# Mutating a minibinder against PhoU

The target is the phosphate-specific transport system accessory protein PhoU.

Target sequence: MSIIMEKEIKKLEKLVSNISVKVEENLNEVIKALIDSNVSSAKSIKEKDNEIDLLEIEVEEECLKILALHQPVAIDLRYIIAVLKINNDLERIGDLTTNIARVVIVLSKENKVRVPDTIPQMTDIVLKMLKKSLDSLFSKNLKLASKVQSYDDEVDQLNADMYKMVQNAINDGSGSISQLFPLLSVSRYLERIADHATNIAEDVEYYVKGKITRHHQ

Starting binder: SVEARKAEIKAQMFEVVAQFGETDKQIHDVYDDDSLSRAEKDEKVAVLNARLDELIERMKELEAQMKALQ

Predicted complex (target, then binder):
Amino acid sequence: MSIIMEKEIKKLEKLVSNISVKVEENLNEVIKALIDSNVSSAKSIKEKDNEIDLLEIEVEEECLKILALHQPVAIDLRYIIAVLKINNDLERIGDLTTNIARVVIVLSKENKVRVPDTIPQMTDIVLKMLKKSLDSLFSKNLKLASKVQSYDDEVDQLNADMYKMVQNAINDGSGSISQLFPLLSVSRYLERIADHATNIAEDVEYYVKGKITRHHQ
Amino acid sequence: SVEARKAEIKAQMFEVVAQFGETDKQIHDVYDDDSLSRAEKDEKVAVLNARLDELIERMKELEAQMKALQ
């Protein structure tokens, strides 16, 4: 690896690390805004995601530059491919975070919504999955990557708990069905973010091992 | 009767929940389909998300009908 290519690889690592921190912060902030009914904070999430989108464009351009100018092979090529895929997953996590922000704004036009503990519980697990998947990239740690998959069942169960909660509200005839039901969208967005965290972990496994682990076949 | 009407509305509410879950499963299936480009996935998911929005509005309507009977 040339000195110039090594410098550009370090630039990519710094960019991806910066994006990763901002994505995790935005997800935590938007759920806090949901719980607190904080419209001002929810509205700022779109602007923060736009800033991240610009950084993601810079990552893509840098990857393409390295491919065109240095023609990396073996592990260096796998690293660039993994970064491109992970950048795409980070973009989608950002989009899902802004979708949660839209729910905060929509719900604020009515009465204050009591957010069930299920939502912050899901968020904690999803943030853990995302942090482990991204840390596994930076440390080349397959143990971290393999642990990410193990949290998926907990997220799935919490999503099912949200459906059960709505069903129970229907049976009891208790109020707030129309306020509780849109929170299924938030639960769905969180489950999708968890899916992207597993994709990131799988891309790290490909990078380190040189095998495709997608679909487990 | 009022009780028969309430039971009918509850049945419709449960159907909306079931349709929401099925539509969400279809969205997952679209994202898992490796034969689709990103643009194709986005287009298919946009239609399904619009269906989820319709189901949310339907649930609001059903809740209003239920409250009118109380």

All structures and effects on binding described here are computed predictions, not measurements.

## The middle of helix 1

The first mutation is F20K, where binder Phe20 lies against target Tyr163, Phe181 and Leu184. Against the starting design, F20K is predicted to make a better binder. Lys20 contacts target Phe181, Pro182 and Leu184 and hydrogen-bonds to Ser185, while binder Asp24 trades its salt bridge with target Arg188 for hydrogen bonds to Ser185 and Tyr189. The site probably suits a side chain that combines packing with a polar tip. This mutant becomes the reference, the best design so far, on which further mutants are built.

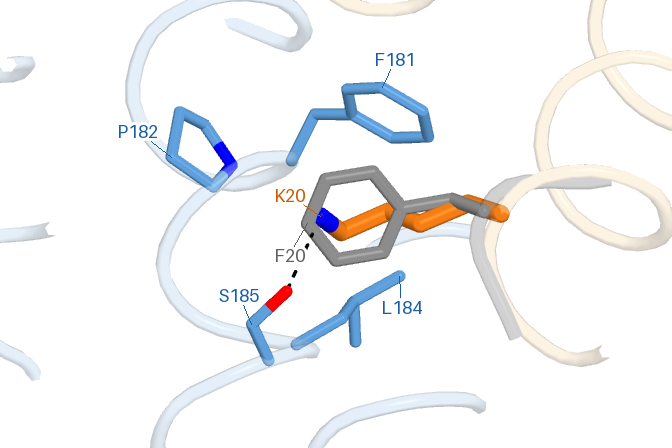
F20K beside target Phe181, Pro182, Leu184 and Ser185, with the old binder overlaid on the new pose, the old side chain gray, the new one orange and target residues blue. Dashes in these pictures mark polar contacts in a single prediction; some don't hold up in repeat predictions, and the text doesn't count them.

K25R replaces binder Lys25, which only grazes target Arg192. Introduced into the binder, it leaves predicted affinity about the same. Arg25 brushes target Arg188 and Arg192, presumably gaining little because it is still a positive charge facing two others. The reference stays.

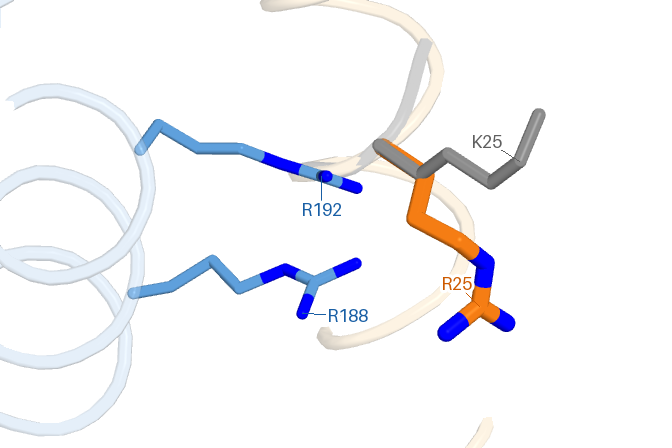
K25R with target Arg188 and Arg192.

## Along helix 2

L55R alters binder Leu55, which rests on target Phe181. Carrying it, the binder forms a modelled interaction that roughly matches that of the reference. Arg55 lies against the same ring, perhaps using its hydrocarbon stem in place of leucine. The mutation is not kept.

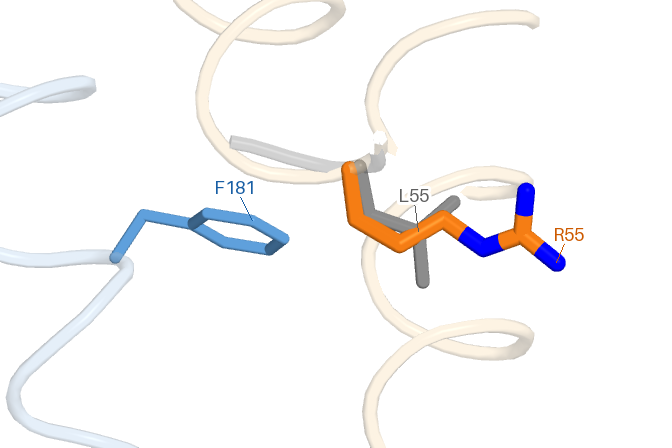
L55R with target Phe181.

K41N changes binder Lys41, which is in marginal contact with target Glu91. With this mutation, the binder is expected to bind less avidly. Asn41 just reaches target Arg92, while binder Lys20 loses contact with target Pro182 and binder Asp24 with target Ser185. These distant losses may matter more than the local change. Lys41 stays.

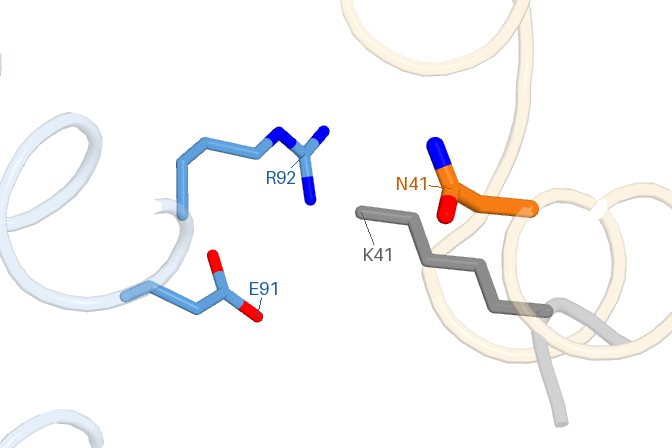
K41N with target Glu91 and Arg92.

K41G removes the same lightly engaged side chain altogether. The prediction classes this mutant as affinity-reducing. Gly41 has no lasting target contact, and the same Pro182 and Ser185 contacts disappear. Glycine and asparagine both favor helices less than lysine does, which could explain the two results, though contacts at position 41 itself do not. The reference is unchanged.

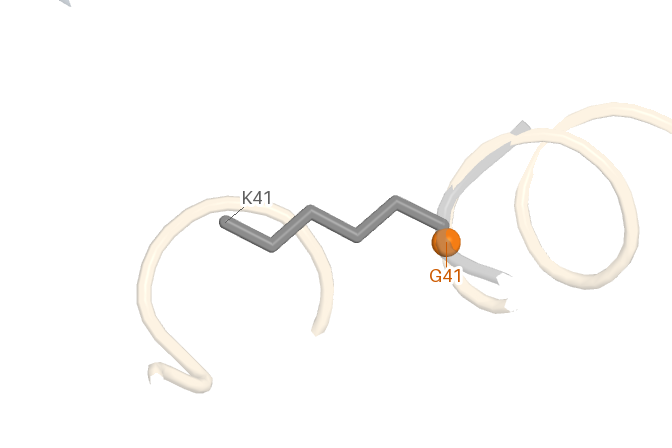
K41G, with the old binder overlaid on the new pose and no target residue near enough to draw.

N49E replaces binder Asn49, which hydrogen-bonds to target Asn99 and leans on Arg102. Against the reference, it is predicted to make a poorer binder. The pose shifts, Glu49 bonds to target Tyr189 instead, and binder Lys20 and Asp24 lose their hydrogen bonds to target Ser185. One new bond apparently cannot repay these losses, and the mutation is dropped.

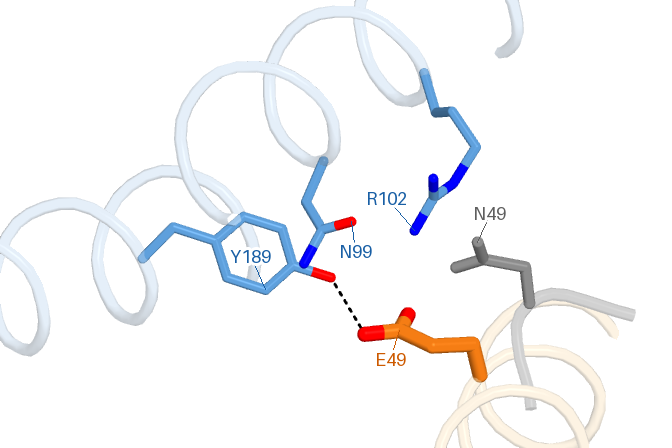
N49E with target Asn99, Arg102 and Tyr189.

N49A removes the amide with which binder Asn49 meets target Asn99 and Arg102. Introduced into the binder, it lowers computed affinity. Ala49 makes no persistent target contact, and binder Asp24 loses its bond to target Tyr189. Both replacements give up asparagine's contacts, suggesting that its short, neutral amide fits here. Asn49 is retained.

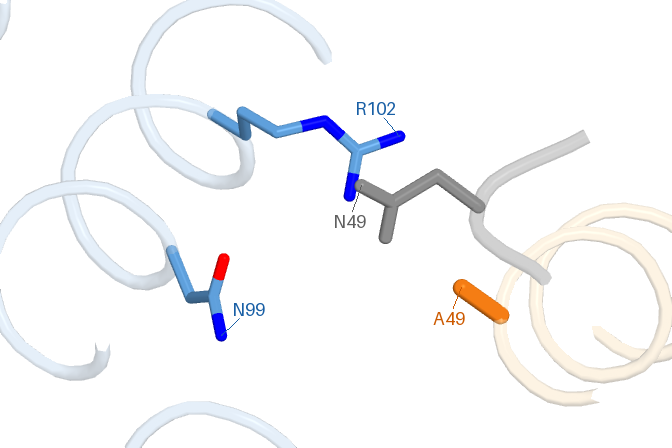
N49A with target Asn99 and Arg102.

## Facing target Arg188, Arg192 and Phe181

K25D reverses the charge of binder Lys25, at the edge of target Arg192. Carrying it, the binder forms a predicted interaction stronger than that of the reference. Asp25 makes salt bridges with target Arg188 and Arg192, probably turning repulsion into attraction, which the charge-preserving K25R could not do. The new reference carries F20K/K25D.

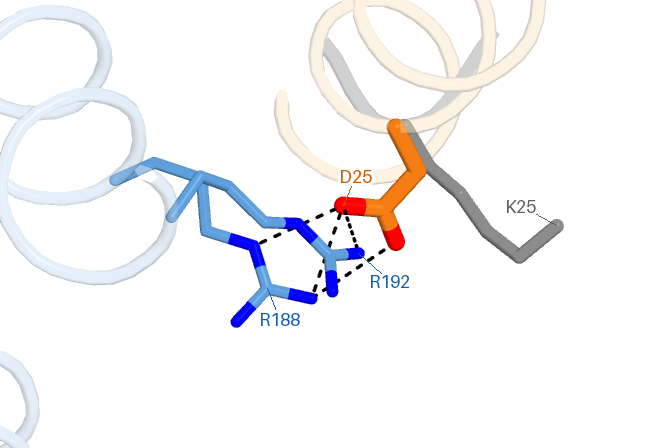
K25D with target Arg188 and Arg192.

L55R returns in this background, where binder Leu55 still sits on target Phe181. The binder is expected to bind much as before. Arg55 again preserves that contact, so the position seems tolerant of charge. Leu55 remains.

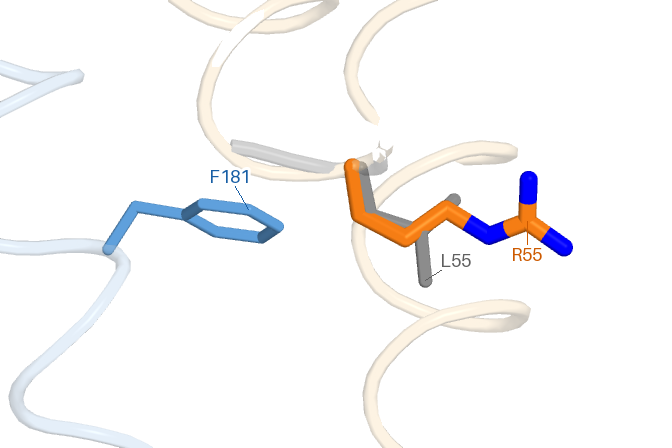
L55R with target Phe181.

K20F/D25E changes two binder residues: Lys20, which contacts target Phe181, Pro182, Leu184 and Ser185, and Asp25, which bridges target Arg188 and Arg192. The prediction classes the pair as strongly affinity-reducing. Phe20 still packs but cannot hydrogen-bond to target Ser185, and Glu25 bridges only Arg188. Binder Asp24 also leaves target Tyr189 for Arg188. Undoing F20K plausibly contributes, but the two effects cannot be separated. Neither mutation is kept.

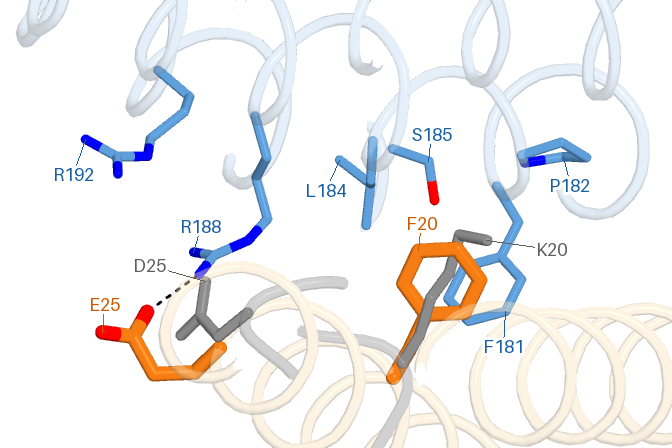
K20F/D25E with target Phe181, Pro182, Leu184, Ser185, Arg188 and Arg192.

K20Q/H28I changes the same binder lysine along with His28, which touches target Leu96 and Arg192 and hydrogen-bonds to His196. Against the reference, the pair is predicted to make a better binder. Gln20 keeps the bond to target Ser185, rests on Phe181 and adds a hydrogen bond to its backbone. Ile28 lies against target Arg188 and Arg192, and the salt bridge to Arg192 passes from binder Asp25 to binder Asp32. An amide may suit the exposed polar groups, and isoleucine the arginine stems, but neither mutation can be credited alone. Both join K25D in the new reference.

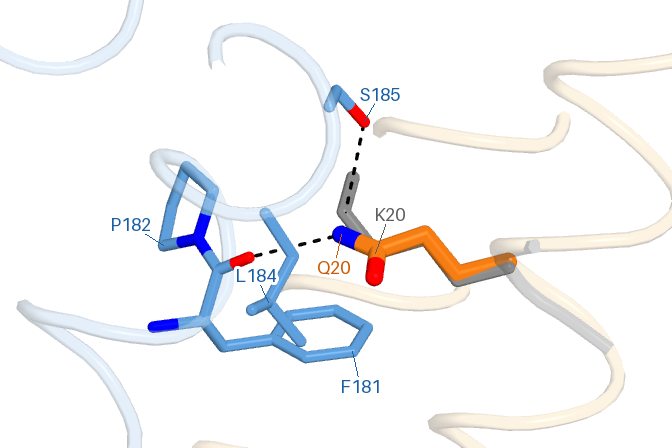
K20Q with target Phe181, Pro182, Leu184 and Ser185.

## Around the turn between the helices

R38T replaces binder Arg38, early in helix 2, which forms salt bridges with target Asp53, Glu91 and Asp95 but sits near target Lys46. Introduced into the binder, it roughly conserves predicted affinity. Thr38 holds no stable target contact. Exposed salt bridges often contribute little, and relief of repulsion from Lys46 may offset their loss. The reference stays.

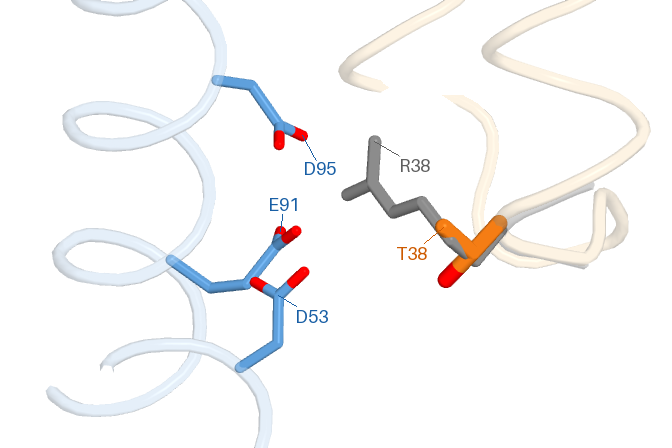
R38T with target Asp53, Glu91 and Asp95.

D32L/R38N alters that arginine and binder Asp32, late in helix 1, which bridges target Arg92 and Arg192. Carrying both, the binder forms a modelled interaction comparable to that of the reference. Leu32 loses the salt bridges but keeps its packing and backbone hydrogen bond with Arg92, while Asn38 bonds to target Asp53. These two binder charges appear dispensable together. The pair is not adopted.

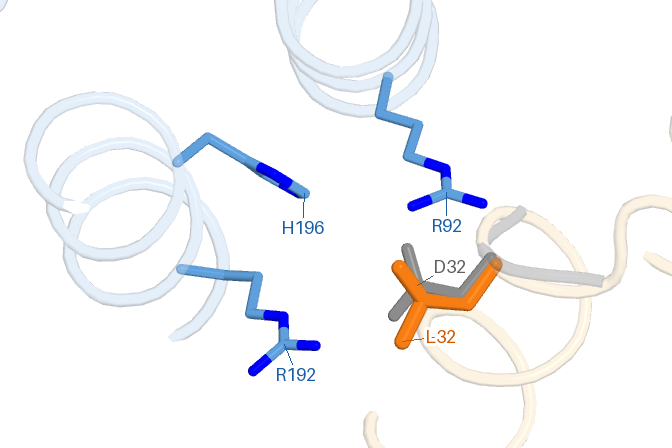
D32L with target Arg92, Arg192 and His196.

## Across both helices

D32S/L55G changes binder Asp32, paired with target Arg92 and Arg192, and binder Leu55, on target Phe181. With these mutations, the binder is expected to bind about as avidly as before. Ser32 keeps only the backbone bond to Arg92, Gly55 scarcely reaches Phe181, and binder Gln20 loses its bond to target Ser185. The contacts do not explain why these losses cost so little. The reference stands.

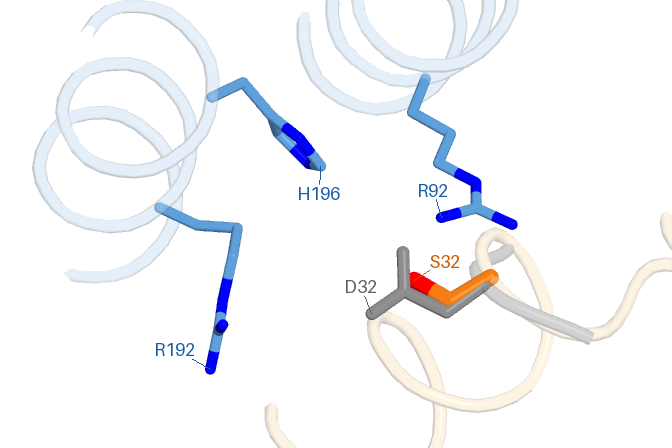
D32S with target Arg92, Arg192 and His196.

F14Q/D24W alters two helix 1 residues: Phe14, against target Gln167 and Ile170, and Asp24, hydrogen-bonded to target Ser185 and Tyr189. The computed effect is a large loss of affinity. Gln14 still touches Ile170 and bonds to Gln167, whereas Trp24 lies on target Arg188 and Tyr189 with neither of aspartate's hydrogen bonds. Binder Gln20 and Tyr31 also lose bonds to the target backbone. A bulky ring may disrupt this polar cluster, although losing Phe14 could matter too. Both mutations are dropped.

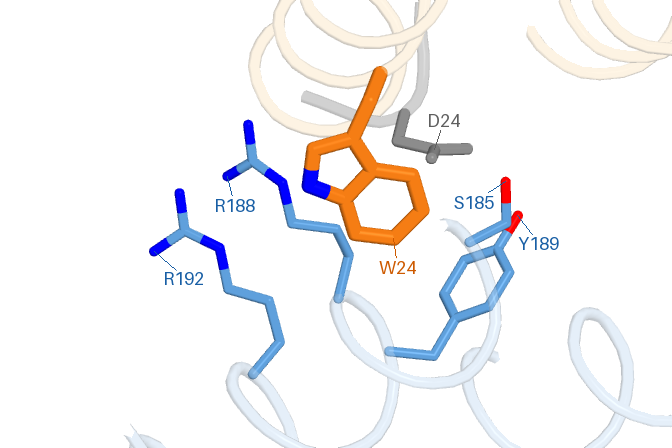
D24W with target Ser185, Arg188, Tyr189 and Arg192.

K10I/L55A replaces binder Lys10, which touches target Ile170 and bonds to the Asn171 backbone, and binder Leu55, on target Phe181. Against the reference, it is predicted to leave binding essentially unchanged. Ile10 keeps the Ile170 contact and Ala55 still meets Phe181, so modest nonpolar packing may suffice. Neither is carried forward.

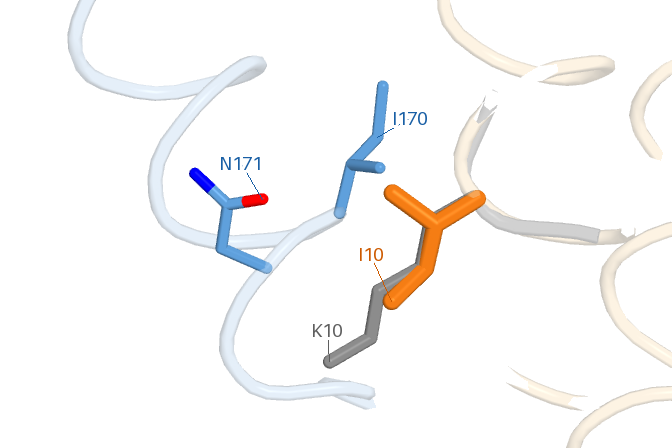
K10I with target Ile170 and Asn171.

## The interface as a whole

The best design carries F20Q/K25D/H28I and is predicted to bind far better than the starting binder.

Its sequence is: SVEARKAEIKAQMFEVVAQQGETDDQIIDVYDDDSLSRAEKDEKVAVLNARLDELIERMKELEAQMKALQ

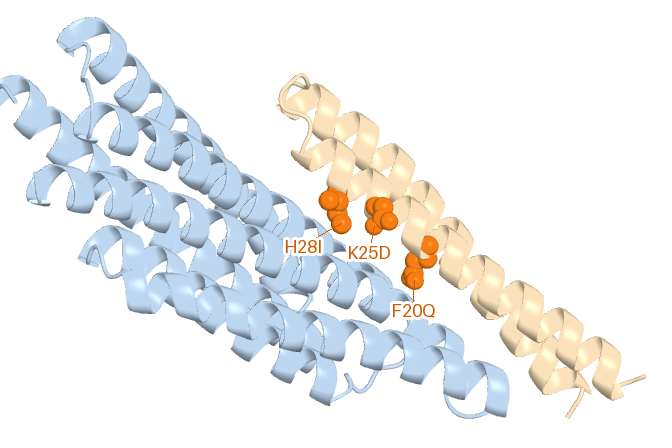
The whole complex, with the target pale blue, the binder pale orange and side chains that differ from the start as orange spheres.

The predictions favor a polar center on binder helix 1: a hydrogen-bonding side chain at 20 beside target Phe181 and Ser185, aspartate at 24 for target Ser185 and Tyr189, and aspartate at 25 facing target Arg188. Isoleucine at 28 is favored in company with Gln20. On helix 2, they favor keeping Asn49 against target Asn99 and Arg102, and Lys41 despite its slight contact. Binder Met13, Phe14, Val16, Val17, Ile56 and Met59 cover the nonpolar patch around target Ile170, Ile177 and Phe181, though none is mutated alone.

Binder positions 10, 32, 38 and 55 tolerate the replacements tried. The predictions argue against phenylalanine at 20, positive charge at 25, asparagine or glycine at 41, glutamate or alanine at 49, and tryptophan at 24 combined with glutamine at 14.